The target is a bacterial DUF2442 domain-containing protein.

Target sequence: MIWITEAEYIREYKIRLVFNTGAEGIADLEDVLKNDKREIFRLTAKPGNFTKFRVEADTLVWDTGLDLAPEFLFDCVKLGEMVRG

Starting antibody Fv: VH: DVQLQESGPSLVKPSQTLSLTCSVTGDDFEYNAYSWIRKFPGNRLEYMGYVLNDETKFYNPSLKSRISITRDTSKNQYYLDLNSVTTEDTATYYCANSALPYWGQGTLVTVSA VL: DIVLTQSPATLSVTPGNSVSLSCRASQSIGSYLHWYQQKSHESPRLLIKAATTLESGIPSRFSGSGSGTDFTLSINSVETEDFGMYFCQQDYDSLYTFGGGTKLEIK

The two are predicted to dock like this:
């Protein structure tokens, strides 16, 4: 089972994440937020809303009410590493 | 054609609850989010808050404990309840979709003894 | 709260002349700034979205510019139908705010 232990805003739609496995990386959430048509994603993509997040109950949660699963975010970090490779 | 229309009382006494209904036609109501905005005498506009299709809400902090925005998808309606009104709540109230290109015509509510 | 300050409060113009209306934000809001027109007894009408994008159906004499904190709405060759109130509005976060408005009136 994977969960998030730390999250830090970097810039734009990039968040540095640390997982219980010791894995660490930057998730770029721009496409995730802007390509989903659900209103909560659109609202969370507003810059003034995006920076208002926290780690709560081992997930990443925004003040808008959006939460994203640790497994999904781990994949976002992994995909970023593959693209650079 | 998206249309929004406000309805409710035009006169409310101080300390009472102001209750308004917005009826929505021509929109995918069950998938969209909706807002309330008010315009005070003197042309000042104030965003009051929104409600999402999943009932997630945002309220302007200046109204926080007094405001409730709710919706009923079976009726294509959403509602504003503003508690404990004073004469300072006299305004024209607008409903609008969350992107704000579509506004209702507005309804003037006067708070007076 | 993100405060939007519009100037001037009132702008008197002779039809045919051009005008510019100013909106200044209390913090950087990128291009999350929109312009509305409101005539007496009407609902606000969206003119410009995202600082510069002309809304469908709005005459091309309207244009918007700026980003960050300083924004301008320009009306080239004002027509009699353009008189009324103009508001800027920001949606940088969920607490949308409006400027105090500029009244455009006949000189």
């Amino acid at each position: 089972m994977i969960w998030i232990t730390e999250a830090e805003y970097i810039r734009e739609y990039k968040i540095r994440l640390v997982f219980n496995t010791g894995a660490e990386g930057i998730a770029d959430l721009e496409d995730v937020l802007k390509n989903d048509k659900r209103e909560i994603f659109r609202l969370t993509a507003k810059p003034g809303n995006f920076t208002k997040f926290r780690v709560e109950a081992d997930t990443l949660v925004w003040d808008t009410g959006l939460d994203l699963a640790p497994e999904f975010l781990f994949d976002c970090v992994k995909l970023g590493e593959m693209v650079r490779g | 054609d998206v249309q929004l229309q406000e309805s409710g009382p035009s006169l409310v006494k101080p300390s009472q609850t102001l209750s308004l209904t917005c009826s929505v036609t021509g929109d995918d109501f069950e998938y969209n989010a909706y807002s309330w905005i008010r315009k005070f005498p003197g042309n000042r506009l104030e965003y009051m808050g929104y409600v999402l299709n999943d009932e997630t809400k945002f309220y302007n902090p200046s109204l926080k404990s007094r405001i409730s925005i709710t919706r009923d998808t079976s009726k294509n309606q959403y509602y504003l309840d503003l508690n404990s009104v004073t004469t300072e709540d006299t305004a024209t109230y607008y409903c609008a979709n969350s992107a704000l290109p579509y506004w209702g015509q507005g309804t003037l509510v006067t708070v007076s003894a | 709260d993100i405060v939007l300050t519009q100037s001037p409060a009132t702008l008197s113009v002779t039809p045919g002349n051009s005008v510019s209306l100013s909106c200044r934000a209390s913090q950087s809001i990128g291009s999350y700034l929109h312009w509305y027109q409101q005539k007496s007894h009407e609902s606000p009408r969206l003119l410009i979205k995202a600082a510069t994008t002309l809304e469908s159906g709005i005459p091309s004499r309207f244009s918007g510019s700026g980003s960050g904190t300083d924004f301008t709405l320009s009306i080239n060759s004002v027509e009699t139908e353009d008189f009324g109130m103009y508001f800027c509005q920001q949606d940088y976060d969920s607490l949308y705010t409006f400027g105090g408005g500029t009244k455009l009136e006949i000189k």

Every structure and effect described here comes from a computer prediction of the complex, and none has been measured.

Design 1 changes H:tyrosine 50 to proline and H:serine 98 to histidine (H: and L: mark the binder's heavy and light chains, each numbered sequentially; target residues have no prefix). Carrying these edits, the binder is predicted to attach less firmly, so the starting design remains the incumbent. H:Tyr50 in CDR-H2 rests against Leu43, a contact proline loses. H:Ser98 in CDR-H3 hydrogen bonds to Glu39 and Arg42, whereas histidine only leans on Glu39. Either loss could be responsible, and a new contact between H:Tyr31 and Lys37 apparently does not compensate.

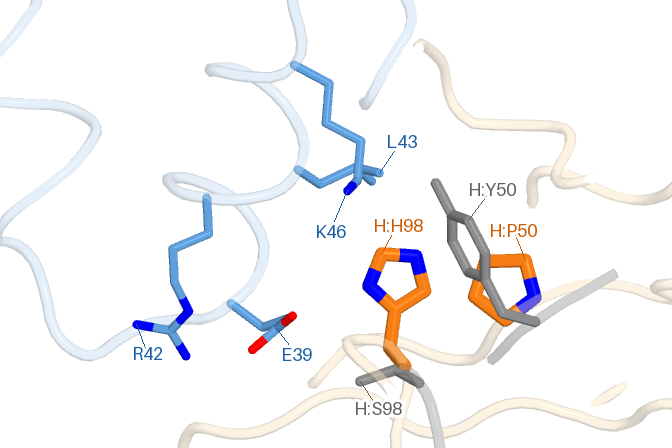
H:serine 98 to histidine and H:tyrosine 50 to proline, with old side chains gray, new ones orange, and target residues Glu39, Arg42, Leu43 and Lys46 blue. These views use one predicted model apiece and draw its polar contacts as dashes; the text counts only contacts that most of the models share.

Design 2 changes H:leucine 52 to asparagine and L:tyrosine 92 to phenylalanine. Predicted affinity is essentially unaltered, and neither edit is kept. H:Leu52 touches Ile40 and Leu43, while asparagine holds only Ile40. Nearby, H:Tyr31 gains contact with Lys37 and a backbone hydrogen bond to Glu39, and H:Asn53 meets Arg38, which may offset the loss. In CDR-L3, phenylalanine reproduces the tyrosine's contacts with Pro47 and Gly48.

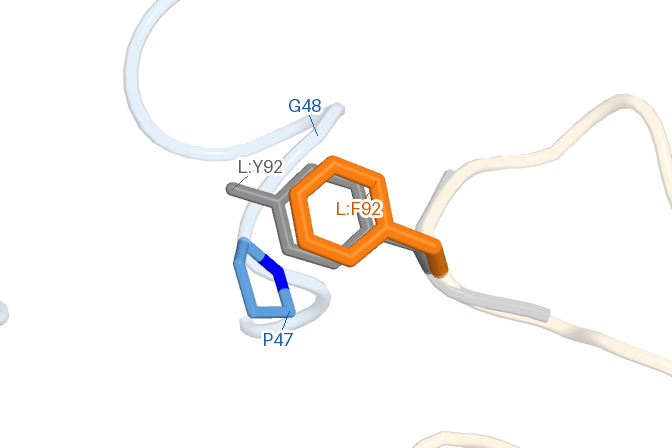
L:tyrosine 92 to phenylalanine, beside Pro47 and Gly48.

Design 3 changes H:tyrosine 50 to leucine and L:aspartate 93 to leucine. In the model, this renders the binder far less sticky, and the incumbent stays. L:Asp93 normally sits against Gly48 and forms a salt bridge with Lys52. The variant cannot be placed reliably on the target, so its contacts are unknown. Removing that charge, removing the ring next to Leu43, or both could explain the drop.

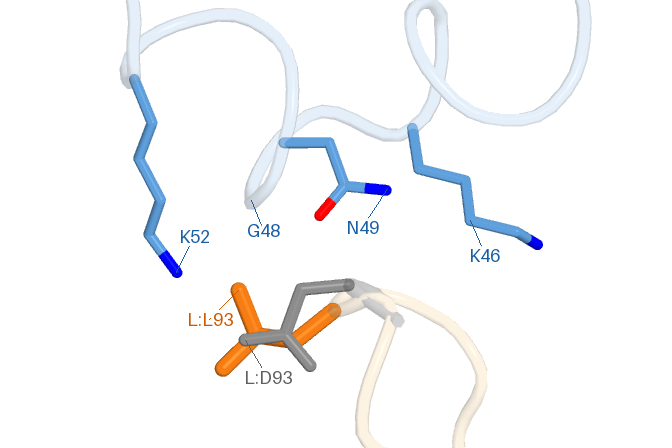
L:aspartate 93 to leucine, laid onto the incumbent's pose near Lys46, Gly48, Asn49 and Lys52.

Design 4 changes L:aspartate 91 to glutamate. With this edit, the binder is expected to hold on far less firmly, so it is dropped. Both acids make a salt bridge and a backbone hydrogen bond with Lys46, and the variant even adds contacts from H:Phe58 to Leu43 and Thr64. The contacts therefore do not explain the result, though the extra methylene may strain the fit around the lysine.

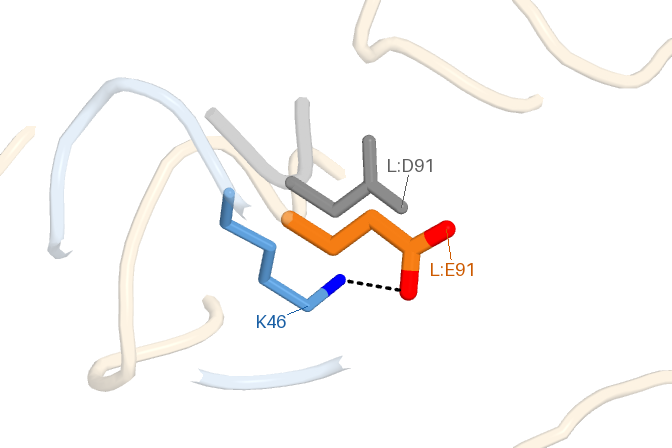
L:aspartate 91 to glutamate, beside Lys46.

Design 5 changes H:tyrosine 31 to histidine and H:proline 101 to alanine. Predicted affinity improves, and this becomes the incumbent. Position H:31 in CDR-H1 only grazes Glu39 with either side chain, and H:101 in CDR-H3 has no lasting target contact before or after. An indirect effect on loop shape is possible, but the contacts offer no explanation, and neither edit can be credited separately.

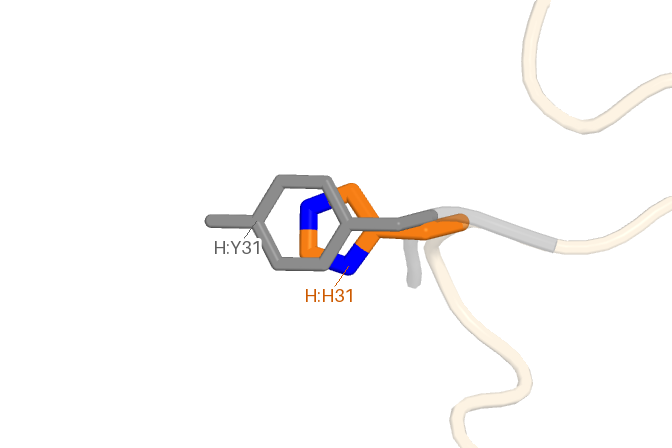
H:tyrosine 31 to histidine, with no target residue near enough to draw.

Design 6 changes H:tyrosine 50 to tryptophan and L:tyrosine 96 to glutamine. The pair makes the modelled binder much less sticky and is discarded. Tryptophan still reaches Leu43, but glutamine gives up the contact L:Tyr96 makes with Lys46. An aromatic ring is a good surface for lysine's long hydrocarbon stem, so that loss is a plausible cause, although the bulkier tryptophan may also contribute.

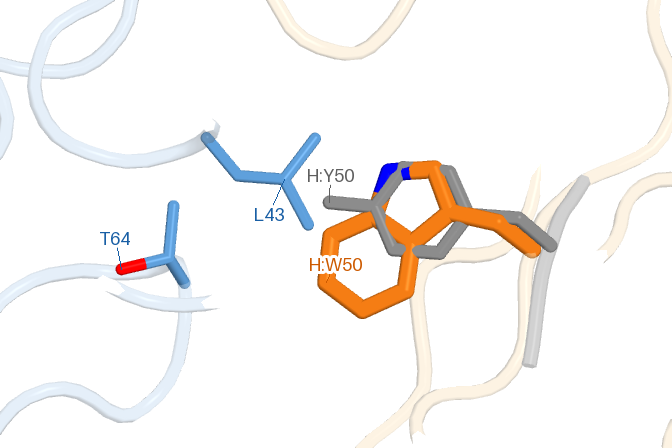
H:tyrosine 50 to tryptophan, beside Leu43 and Thr64.

Design 7 changes L:tyrosine 92 to phenylalanine on its own. The binder is predicted to attach about as firmly as before, and tyrosine stays. Both rings lie against Pro47 and Gly48, and the hydrogen bond to Gly48 survives, as it runs from backbone to backbone. The tyrosine hydroxyl seems to add little here.

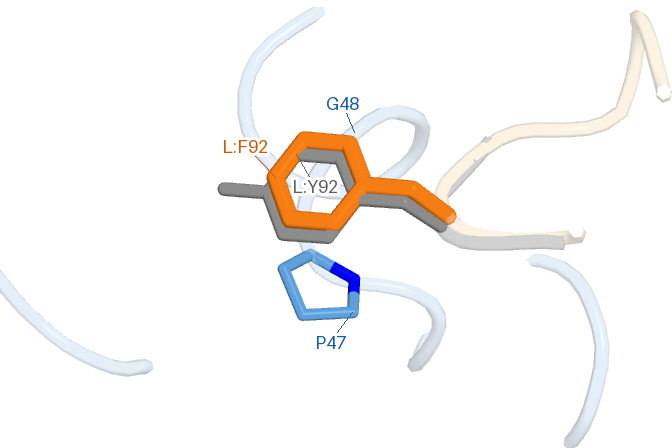
L:tyrosine 92 to phenylalanine, with Pro47 and Gly48.

Design 8 changes H:asparagine 32 to lysine along with L:tyrosine 92 to phenylalanine. Computed affinity is about the same, so the incumbent stands. Phenylalanine again preserves the contacts at L:92, and lysine, like asparagine, only brushes Glu39. One might expect a positive charge to pair with that glutamate, but no salt bridge appears.

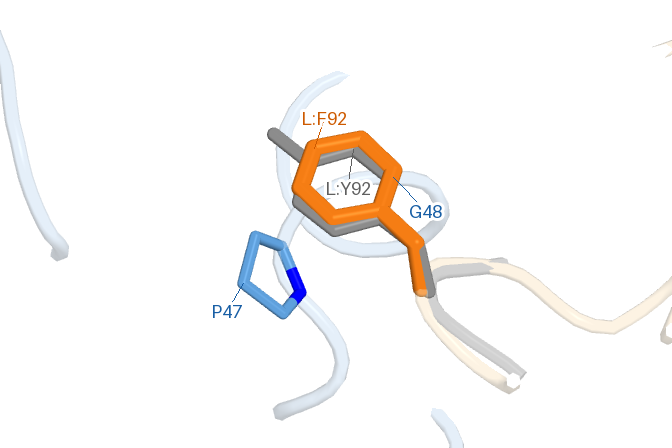
The L:tyrosine 92 to phenylalanine edit, next to Pro47 and Gly48.

Design 9 changes H:asparagine 32 to serine and L:tyrosine 32 to serine. These edits leave the binder far less sticky in the prediction, and neither is kept. The heavy chain loses its faint touch on Glu39 at H:32, while CDR-L1 loses the packing of L:Tyr32 against Pro47. Aromatic rings sit well on proline and serine offers little surface, so the light-chain edit is the likelier cause, though it is not isolated.

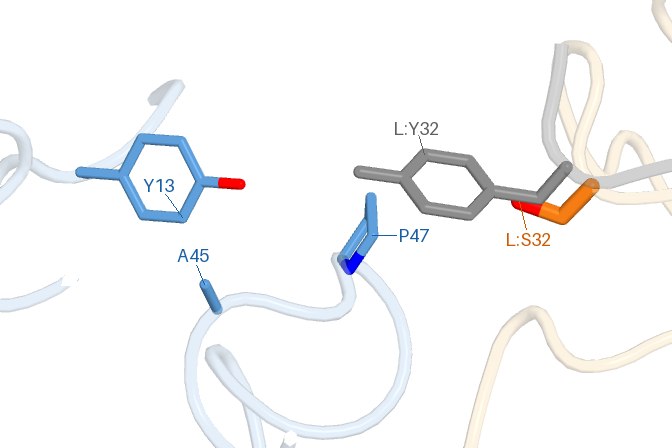
L:tyrosine 32 to serine, near Tyr13, Ala45 and Pro47.

Design 10 changes L:tyrosine 92 to histidine. Carrying it, the binder is expected to attach less firmly, and the incumbent is unchanged. Histidine keeps the Pro47 contact and the backbone hydrogen bond to Gly48, but no longer packs against that glycine. Since phenylalanine is tolerated, a six-membered, less polar ring probably covers this patch better.

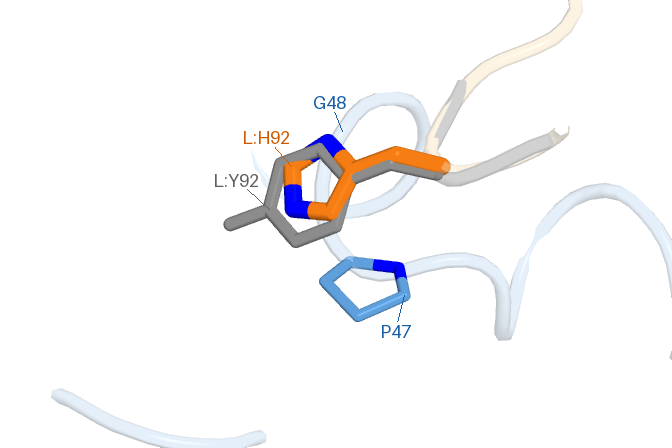
L:tyrosine 92 to histidine, beside Pro47 and Gly48.

Design 11 changes L:aspartate 93 to proline. Predicted affinity is severely compromised, and the edit is rejected. The aspartate touches Gly48 and pairs with Lys52, while the variant has no dependable binding arrangement to inspect. Proline removes the charge and also restricts the backbone in a stretch that hydrogen bonds to the target on both sides, so either effect could matter.

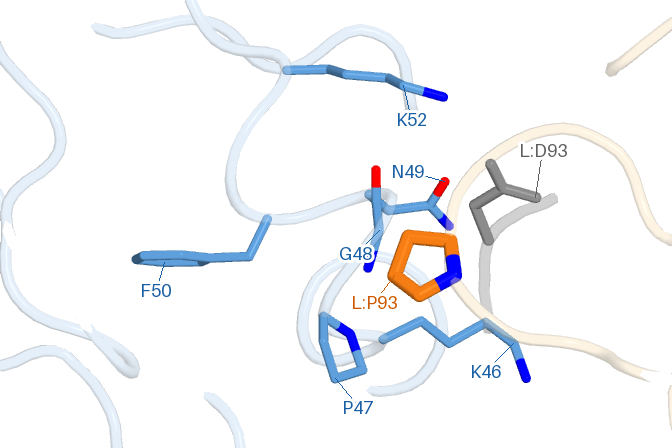
L:aspartate 93 to proline, laid onto the incumbent's pose near Lys46 through Phe50 and Lys52.

Design 12 changes L:serine 31 to aspartate and L:tyrosine 32 to tryptophan. Together they render the modelled binder stickier, and both pass into the new incumbent. Tryptophan retains the contact with Pro47 and extends it to Lys46, plausibly because the indole offers a broader face. Position L:31 makes no stable contact either way, but a longer-range electrostatic contribution from the aspartate cannot be excluded.

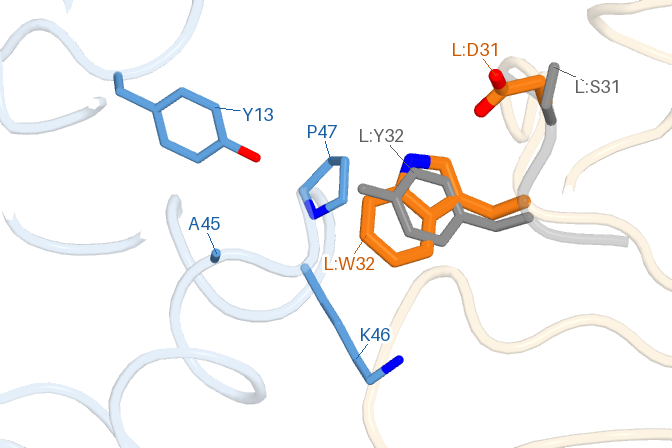
L:tyrosine 32 to tryptophan and L:serine 31 to aspartate, near Tyr13, Ala45, Lys46 and Pro47.

Design 13 changes H:histidine 31 back to tyrosine and L:serine 94 to valine. The binder is predicted to attach far less firmly, so both edits are dropped. L:Ser94 hydrogen bonds to Asn49 through both backbone and side chain, and the variant's placement is too uncertain to assign contacts. The starting design accommodates H:Tyr31, which points toward valine and its lack of a hydroxyl, though the reversion may cost something too.

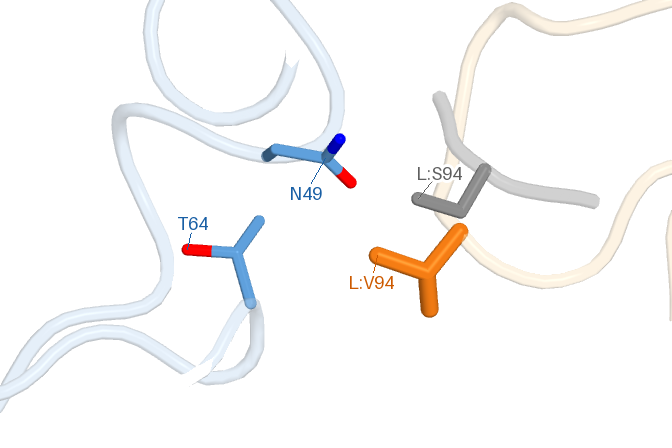
L:serine 94 to valine, with Asn49 and Thr64.

Design 14 changes H:tyrosine 50 to glutamate and L:serine 94 to asparagine. Computed affinity falls sharply, and the incumbent holds. Glutamate only skims Arg42 and Leu43, putting a charge where a ring had covered the leucine. Asparagine touches Asn49 and keeps the backbone hydrogen bond, but loses the side-chain one. Both edits may hurt, despite a new contact between H:Leu52 and Glu39.

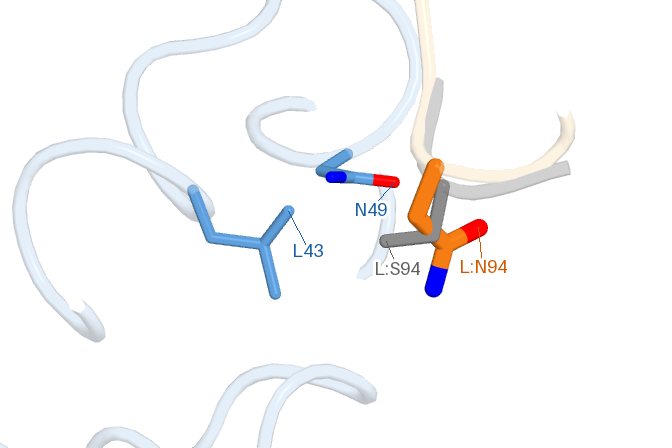
L:serine 94 to asparagine, near Leu43 and Asn49.

Design 15 changes L:tryptophan 32 to phenylalanine and L:aspartate 93 to arginine. The prediction is a much less sticky binder, which is not carried forward. It also docks differently: L:Phe32 meets Lys14 and Ile26 instead of Lys46 and Pro47, and L:Arg93 forms a salt bridge with Glu8 while lying close to the like-charged Arg16. Reversing the charge opposite Lys52 may disfavor the original site, with the smaller ring possibly adding to the effect.

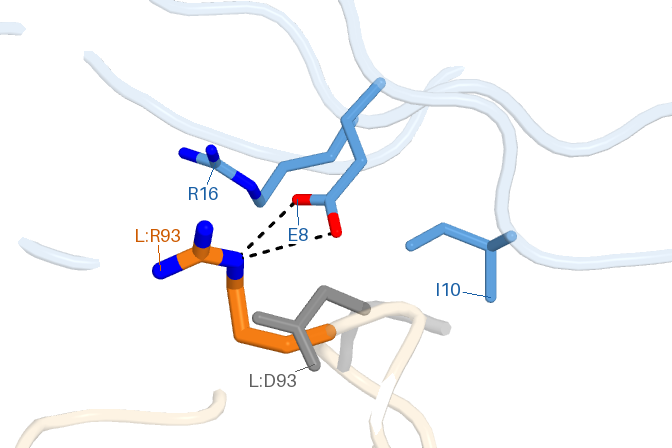
L:aspartate 93 to arginine, with the old binder laid onto the new pose near Glu8, Ile10 and Arg16.

Design 16 changes L:serine 94 to threonine. With this edit, the binder is expected to grip far less firmly, and serine stays. The backbone hydrogen bond to Asn49 remains, but the side-chain bond disappears even though threonine also has a hydroxyl. Its extra methyl may keep that group from pointing the right way, which suggests size matters here as well as polarity.

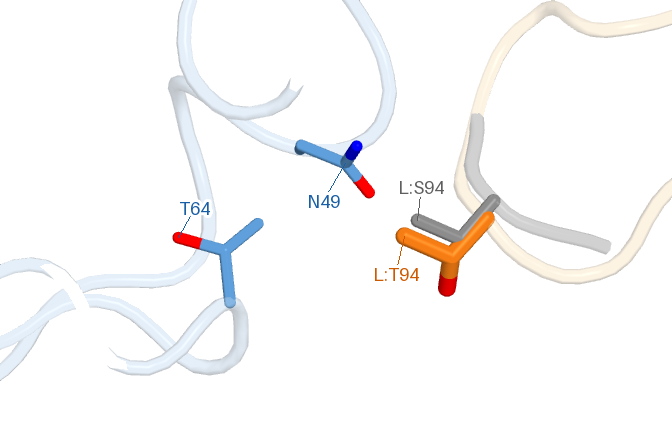
L:serine 94 to threonine, beside Asn49 and Thr64.

Design 17 changes H:aspartate 54 to glutamate. Predicted affinity improves, making this the incumbent. Neither acid has a stable target contact, but other heavy-chain contacts shift. H:Thr56 gains a hydrogen bond to the backbone of Thr64, H:Ala33 gains a backbone hydrogen bond to Glu39, and H:Leu52 trades Leu43 for Glu39. The benefit appears indirect, perhaps from CDR-H2 settling differently against the target.

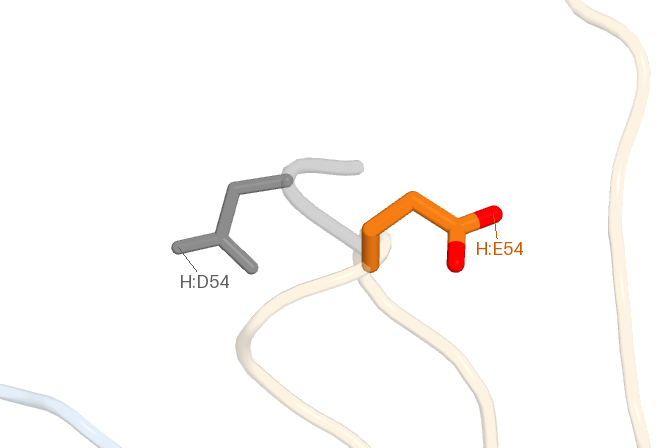
H:aspartate 54 to glutamate, with the old binder laid onto the new pose and no target residue near enough to draw.

Design 18 changes L:serine 94 to valine and L:tyrosine 96 to aspartate. The pair renders the binder far less sticky in the model and is not kept. Valine touches Gly48 and Asn49 but makes neither of serine's hydrogen bonds. Aspartate replaces the ring's packing on Lys46 with a salt bridge, while L:Asp91 loses its backbone hydrogen bond to that lysine. The newly gained Glu39 contacts of H:Ala33 and H:Leu52 also go, although H:Ala99 reaches Arg42. The added salt bridge seems unable to repay these losses.

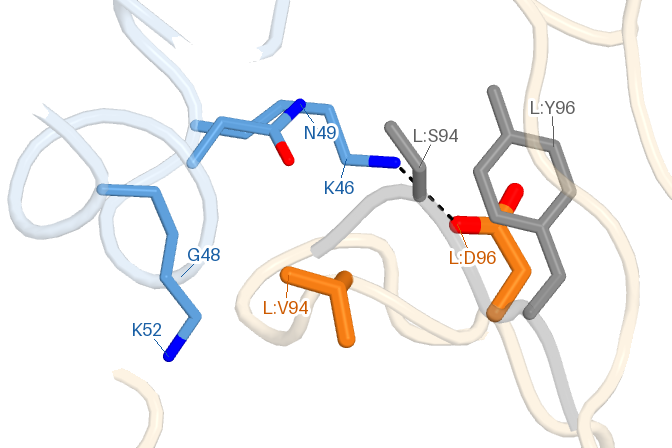
L:serine 94 to valine and L:tyrosine 96 to aspartate, near Lys46, Gly48, Asn49 and Lys52.

The best overall is design 17, which differs from the start in carrying H:His31, H:Glu54, H:Ala101, L:Asp31 and L:Trp32. Its predicted binding is far better than the starting design's, and its interface is modelled with confidence.

Final sequence: VH: DVQLQESGPSLVKPSQTLSLTCSVTGDDFEHNAYSWIRKFPGNRLEYMGYVLNEETKFYNPSLKSRISITRDTSKNQYYLDLNSVTTEDTATYYCANSALAYWGQGTLVTVSA VL: DIVLTQSPATLSVTPGNSVSLSCRASQSIGDWLHWYQQKSHESPRLLIKAATTLESGIPSRFSGSGSGTDFTLSINSVETEDFGMYFCQQDYDSLYTFGGGTKLEIK

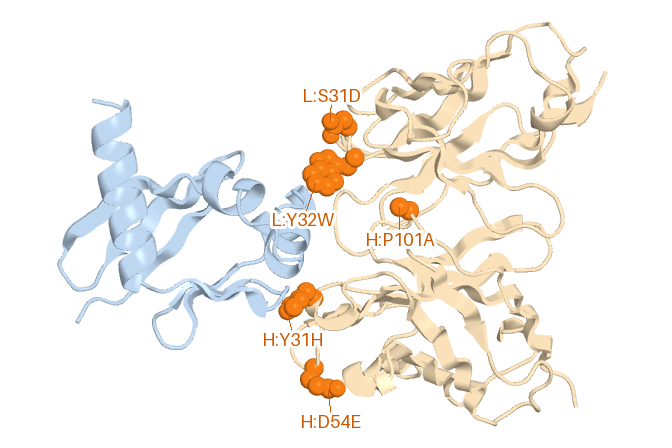
The whole final complex, with the target pale blue, the binder pale orange and the side chains that differ from the start as orange spheres.

The predictions favor a light chain closely fitted to the target stretch from Lys46 to Lys52. That means aspartate at L:91 for Lys46, aspartate at L:93 for Lys52, and a small serine at L:94 to hydrogen bond with Asn49. Aromatic rings complete the fit: tyrosine at L:96 against Lys46, tyrosine or phenylalanine at L:92 over Pro47 and Gly48, and tryptophan at L:32, introduced together with L:Asp31, across Lys46 and Pro47.

On the heavy chain, the favored arrangement meets the helical residues from Glu39 to Leu43. H:Tyr50 and H:Leu52 cover Leu43 and Ile40, H:Ser98 hydrogen bonds to Glu39 and Arg42, and H:Ala33 and H:Thr56 add bonds to Glu39 and, outside the helix, Thr64. The predictions argue against proline at contact positions, replacing contact rings with small or polar side chains, and removing or reversing the charge at L:93. Even one extra carbon at L:91 or L:94 is costly. They favor leaving CDR-L3's polar contacts intact and seeking gains in CDR-L1 and at the heavy chain's edge of the interface.